# Side-chain swaps in a minibinder against a HAMP domain-containing protein

Our target was a HAMP domain-containing protein from Pseudomonadota.

Target sequence: MQRTEEAMRRLGAAIDRLESASARVGAGDLLLAGELRGARDDYARLEETTRVVSTRLDATIDRLRDLLED

Starting binder sequence: SKEEMRIAFEAAFRAAMSAAESLKKLVQSQLAEAKADSNPNENLIKALKILIILIDELKDAIKEVHALSEPEDAYEKLVISVERLSRIYASLAN

Here is the predicted structure of the unmutated complex.
Amino acid sequence: MQRTEEAMRRLGAAIDRLESASARVGAGDLLLAGELRGARDDYARLEETTRVVSTRLDATIDRLRDLLED
Amino acid sequence: SKEEMRIAFEAAFRAAMSAAESLKKLVQSQLAEAKADSNPNENLIKALKILIILIDELKDAIKEVHALSEPEDAYEKLVISVERLSRIYASLAN
């Protein structure tokens, strides 16, 4: 139980650190916001495959939650 | 049932590992672009390198939870982790 709680605490901390660091990258991009003016269309091009993967993962998790709650 | 929970836990583990790997590949691609820029932004390069380190640490933490936790205790944490990784991915891909 103690080791399980520590492992889960470490997972939470790891993703918290990752979120904070990714926000710093975004803050740097705010300083570059003017360079992104025409880049909205590039959003779809660059990450279309990746958006599909992310969407599939979200959908898979939702289906698993539904199965377990039945 | 306990078997359905175990199956779901294993699927959540694989999903979390896959999401982390997809995010790592995105960040590696952005790092390569940042290094190739004719006017490199050193702060951005450093931040992207830090993200790669943190993603690897996250993958280790996911593996530790998988190895040490009962499915009933950790399943939801893994699912939430996938959701948070998906949001980070979307934010960085912008």
């Amino acid at each position: 139980m103690q080791r399980t709680e520590e492992a889960m605490r470490r997972l939470g901390a790891a993703i918290d650190r990752l979120e904070s660091a990714s926000a710093r990258v975004g803050a740097g991009d705010l300083l570059l916001a003017g360079e992104l003016r025409g880049a909205r269309d590039d959003y779809a091009r660059l990450e279309e495959t990746t958006r599909v993967v992310s969407t599939r993962l979200d959908a898979t998790i939702d289906r698993l939650r539904d199965l377990l709650e039945d | 049932s306990k078997e359905e929970m175990r199956i779901a836990f294993e699927a959540a583990f694989r999903a979390a590992m896959s999401a982390a790997e997809s995010l790592k590949k995105l960040v590696q691609s952005q790092l390569a672009e940042a290094k190739a820029d004719s006017n490199p932004n050193e702060n951005l390069i450093k931040a992207l390198k830090i993200l790669i380190i943190l993603i690897d640490e996250l993958k280790d933490a996911i593996k530790e939870v998988h190895a040490l936790s009962e499915p009933e205790d950790a399943y939801e944490k893994l699912v939430i982790s996938v959701e948070r990784l998906s949001r980070i991915y979307a934010s960085l891909a912008n």

All the structures and outcomes here came from computation, and none from measurement.

## Round 1

With lysine in place of Ala90, the binder was predicted to bind much like the starting design, our first baseline. On the binder's third helix, alanine had only grazed the target's Tyr43. Lysine lay against target Ser54 and formed a salt bridge with Asp58. The new contacts brought no clear benefit, so alanine stayed.

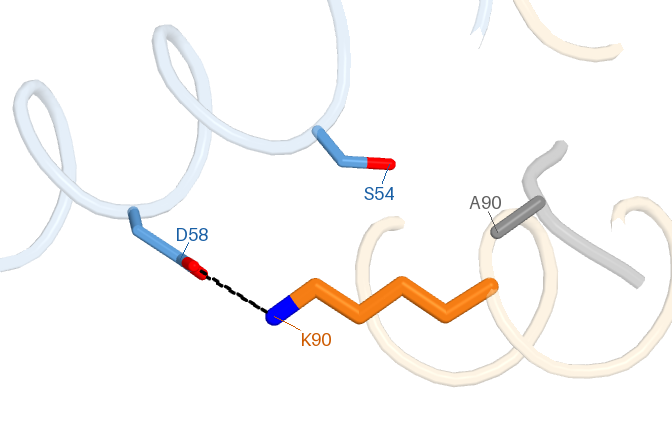
Lysine (orange, new) in place of Ala90 (gray, old), with target Ser54 and Asp58 in blue. Here and below, any dashes link polar atoms that lie close in one sampled model; the text counts only contacts that most of the models share.

## Round 2

After two swaps, tyrosine in place of both Glu76 and Arg84, the binder was expected to bind more loosely. Glu76 had made no lasting contact, but Arg84, also on the third helix, had rested on target Ile15 and formed salt bridges with Asp16 and Glu19. Losing that positive charge was a plausible cause, although the variant could not be placed reliably. We kept neither swap.

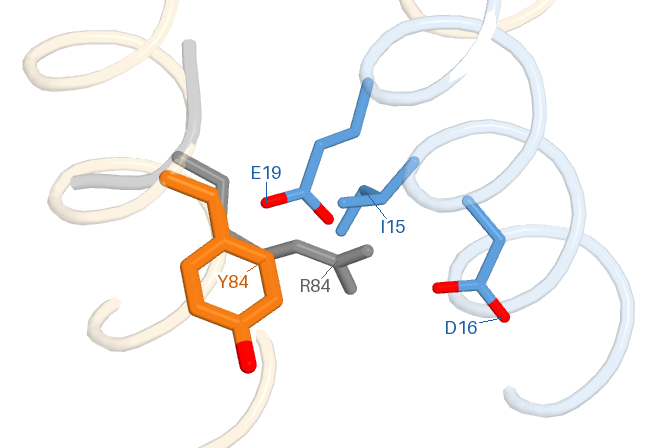
Tyrosine in place of Arg84, with target Ile15, Asp16 and Glu19.

## Round 3

Taken together, phenylalanine in place of Val65 and glutamine in place of Ser69 appeared to disfavor binding in the predictions. Val65, on the second helix, had nestled among target Ala7, Met8 and Leu11, while Ser69, in a loop, had skimmed Thr4 and Met8. An aromatic ring may have been too bulky here, but no dependable pose emerged to show it. The baseline stood.

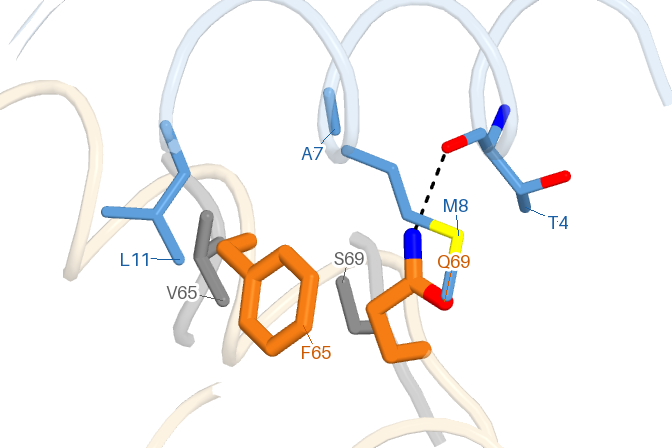
Phenylalanine in place of Val65 and glutamine in place of Ser69, with target Thr4, Ala7, Met8 and Leu11.

## Round 4

Putting arginine in place of Tyr75 and methionine in place of Tyr89 was about neutral for predicted affinity. Arginine gave up Tyr75's contact with target Leu68, and methionine leaned on target Val53 instead of Thr50. Neither of these third-helix rings seemed essential, but the baseline went unchanged.

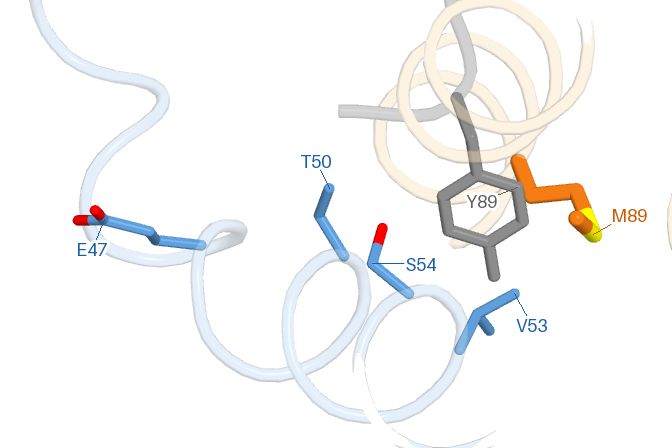
Methionine in place of Tyr89, with target Glu47, Thr50, Val53 and Ser54.

## Round 5

Versus the baseline, the variant with histidine in place of Arg84 and lysine in place of Leu92 was predicted to be the weaker binder. Its pose was uncertain. Histidine, shorter and mostly uncharged, probably could not maintain the salt bridges to target Asp16 and Glu19, while lysine put a charge where leucine had covered target Ser22 and Val25. Either could have hurt, and both were dropped.

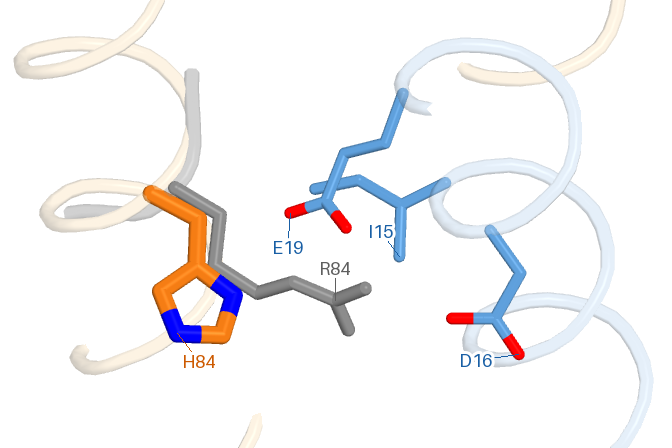
Histidine in place of Arg84, overlaid on the earlier pose, with target Ile15, Asp16 and Glu19.

## Round 6

Our calculations indicated that valine in place of the binder's Leu68 favored complex formation. At the end of the second helix, valine preserved the backbone hydrogen bond to target Thr4 and added packing against Arg3. The shorter side chain perhaps fitted this spot better, even though binder Glu64 lost its contact with target Ala7 and its salt bridge to Arg10. This variant became the baseline.

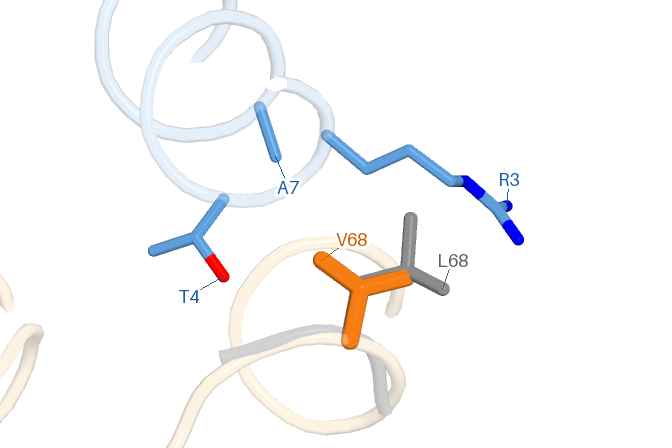
Valine in place of Leu68, with target Arg3, Thr4 and Ala7 and the old binder overlaid on the new pose.

## Round 7

With glycine in place of Leu26 and methionine in place of Ser86, the binder ended up weaker in the predictions. Glycine lost a faint contact with target Ala39, methionine met target Tyr43 where serine had met Leu46, and the pose moved. Glycine might have loosened the binder's first helix, but the two effects could not be separated. Neither swap went forward.

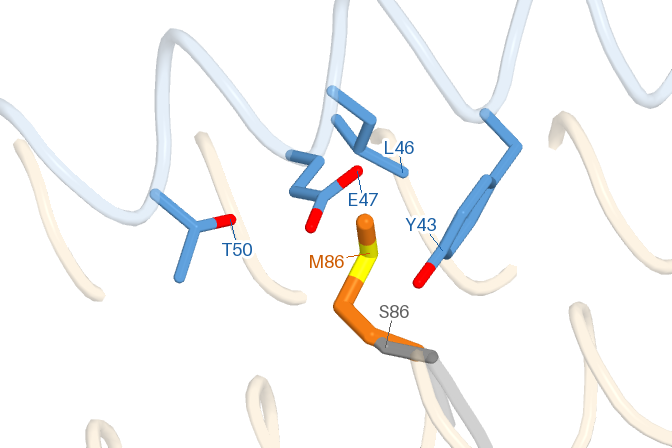
Methionine in place of Ser86, with target Tyr43, Leu46, Glu47 and Thr50.

## Round 8

After a single swap, leucine in place of Arg84, the binder was expected to bind far more loosely. Here we could pin the loss on this position. No reliable pose emerged, but consider the chemistry: leucine might suit target Ile15, yet it offered no charge to Asp16 or Glu19. The tyrosine and histidine variants fitted the same inference, that this acidic patch needed a positive partner. Arginine stayed.

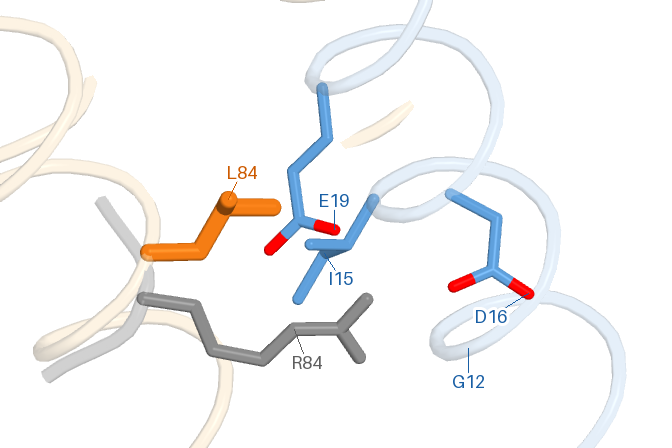
Leucine in place of Arg84, overlaid on the earlier pose, with target Gly12, Ile15, Asp16 and Glu19.

## Round 9

As a pair, tyrosine in place of Leu44 and glycine in place of Ala47 appeared to favor binding in the calculations. On the second helix, Leu44 had touched target Leu30, whereas tyrosine settled against Val25. Glycine, like alanine before it, only brushed that valine. The pose shifted, and binder Leu92 let go of target Val25. Perhaps the smaller residue made room for the ring, though neither swap was tested alone. Both joined the baseline.

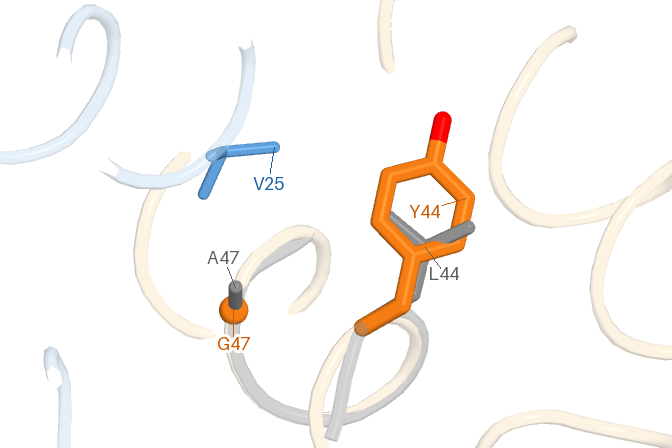
Tyrosine in place of Leu44 and glycine in place of Ala47, with target Val25 and the old binder overlaid on the new pose.

## Round 10

Phenylalanine in place of Ala74 sharply reduced predicted affinity. Alanine, on the third helix, had scarcely reached target Met8. The ring pressed against it, and the binder shifted. So why would more contact hurt? Possibly the added bulk disturbed the fit of the surrounding helices. We kept alanine.

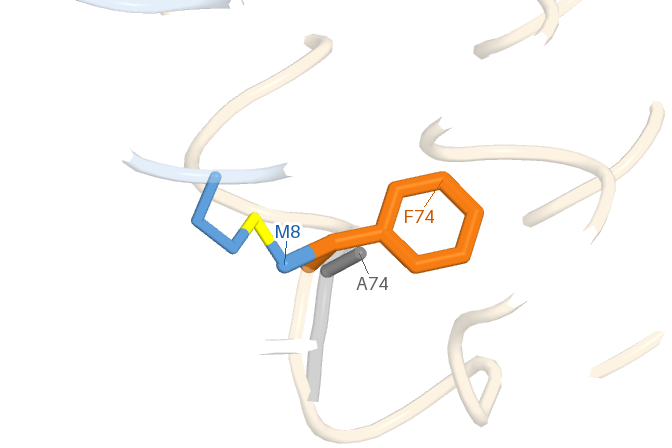
Phenylalanine in place of Ala74, with target Met8 and the old binder overlaid on the new pose.

## Round 11

Against the baseline, the variant with tyrosine in place of Lys77 was predicted to bind about equally well. Lysine, on the third helix, had rested on target Met8. Tyrosine did too, while hydrogen bonding to its backbone and reaching Leu11. In the shifted pose, binder Ile62 met target Leu11 and binder Ser69 met target Thr4. These added contacts left the tie unexplained, and lysine remained.

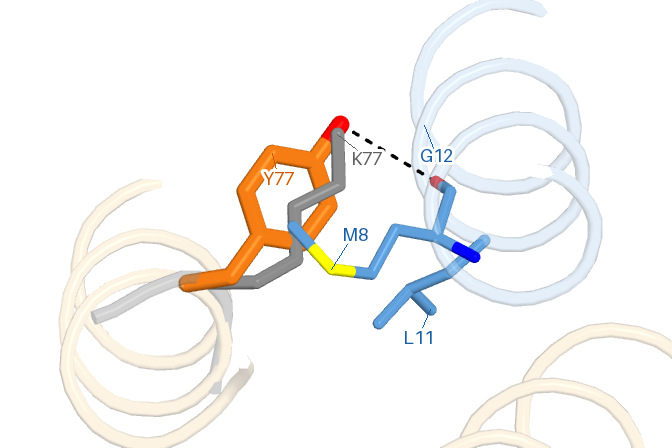
Tyrosine in place of Lys77, with target Met8, Leu11 and Gly12 and the old binder overlaid on the new pose.

## Round 12

Our calculations indicated that valine in place of both Leu58 and Ile62 favored complex formation. In the middle of the second helix, Val58 retained target Ala14 and Ile15 and added Leu18. Val62 sat against target Leu11, which isoleucine had only grazed. As the pose adjusted, binder Ser69 gained target Thr4 and binder Leu92 lost target Ser22. Smaller hydrophobic side chains may together have let the helices mesh more closely. Both valines entered the baseline.

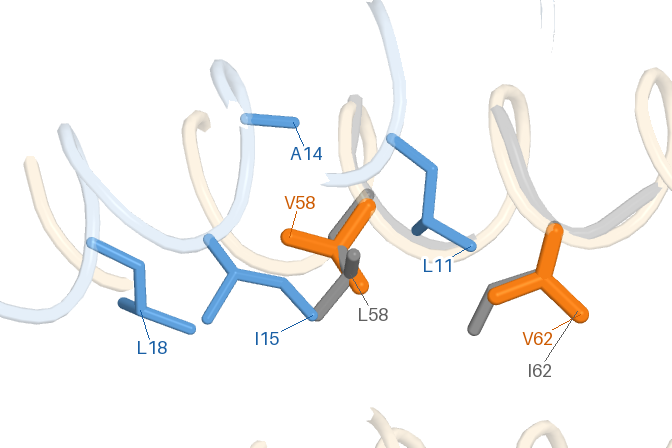
Valine in place of Leu58 and Ile62, with target Leu11, Ala14, Ile15 and Leu18 and the old binder overlaid on the new pose.

## Round 13

With leucine in place of Val62, predicted binding ended up much like the baseline's. Leucine also touched target Leu11, and a shift in pose returned binder Leu92 to target Ser22. Position 62 apparently tolerated either hydrophobic side chain, so small size did not seem essential there. Valine stayed.

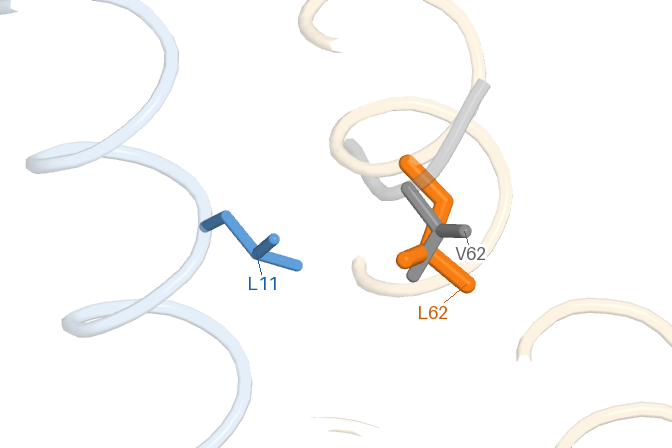
Leucine in place of Val62, with target Leu11.

## Round 14

After arginine went in place of Tyr44, the binder was expected to bind about as before. By now tyrosine lay against both Val25 and Asp29 of the target. Arginine exchanged that packing for a salt bridge with Asp29, apparently an even trade. The baseline retained tyrosine.

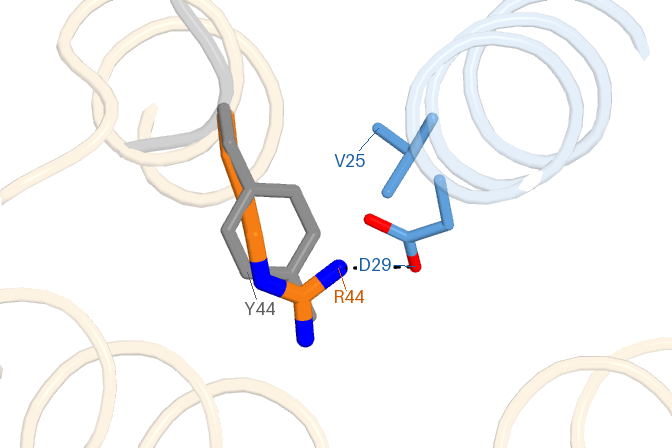
Arginine in place of Tyr44, with target Val25 and Asp29.

## Round 15

Taken together, aspartate in place of Val62 and histidine in place of Ile88 strongly disfavored predicted binding. Val62 had contacted target Leu11, and Ile88, on the third helix, had covered target Leu18 and Glu19. The variant had no trustworthy pose. Burying charged or polar groups against those leucines was probably costly, though we could not apportion the loss. Both swaps were discarded.

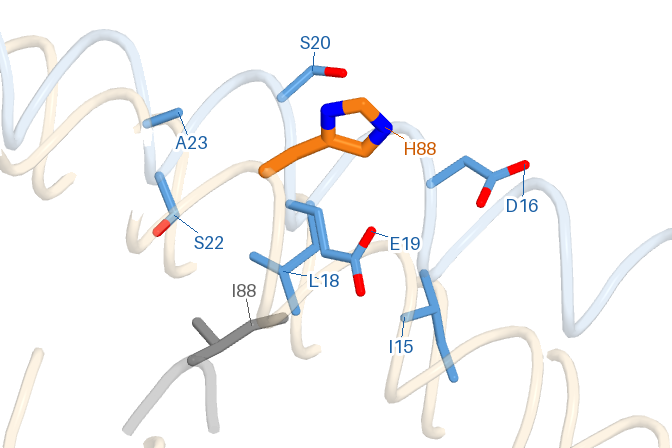
Histidine in place of Ile88, overlaid on the earlier pose, with target residues including Ile15, Leu18, Glu19 and Ser22.

## Round 16

Methionine in place of both Glu4 and Val65 reduced predicted affinity. Binder position 4, on the first helix, made no persistent target contact before or after. Met65 touched target Ala7, Met8 and Leu11 just as valine had, so the contacts did not explain the loss. A preference for a compact residue would fit both this round and the earlier phenylalanine at 65, but neither was tested alone. The baseline held.

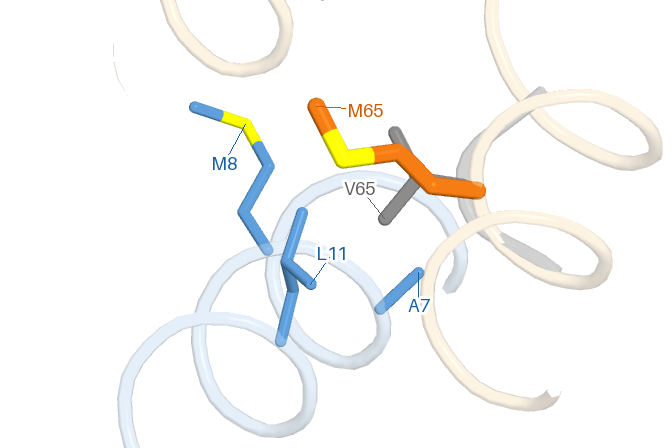
Methionine in place of Val65, with target Ala7, Met8 and Leu11.

## What this target wanted from a binder

The best design was the round 12 variant, carrying Tyr44, Gly47, Val58, Val62 and Val68. It was predicted to bind far better than the start, with a confidently modelled interface.

Final binder sequence: SKEEMRIAFEAAFRAAMSAAESLKKLVQSQLAEAKADSNPNENYIKGLKILIILIDEVKDAVKEVHAVSEPEDAYEKLVISVERLSRIYASLAN

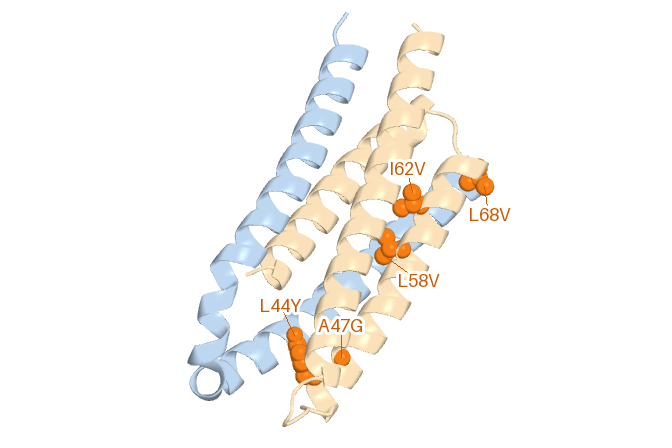
The final complex, with the target pale blue, the binder pale orange and side chains that differ from the start as orange spheres.

The predictions favored a hydrophobic stripe along the binder's second helix. Leu51, Leu54, Ile55, Val58, Ala61, Val62 and Val65 followed the target's helical face from Ala7 to Val25, flanked by a salt bridge from binder Glu57 to target Arg17. Valine was favored at binder position 68, and at 58 and 62 as a pair, although 62 also accepted leucine. Position 44 took either tyrosine or arginine beside target Asp29.

On the third helix, the clearest predicted preference was for Arg84, long and positively charged, opposite target Asp16 and Glu19. Nearby, the binder's hydrophobic Ile88 covered target Leu18.

The predictions argued against replacing that arginine or putting a bulky ring at binder position 74. Less certainly, since those swaps came in pairs, they disfavored larger residues at 65 and polar or charged ones at 62 and 88. Throughout, extra contacts alone did not guarantee better predicted binding.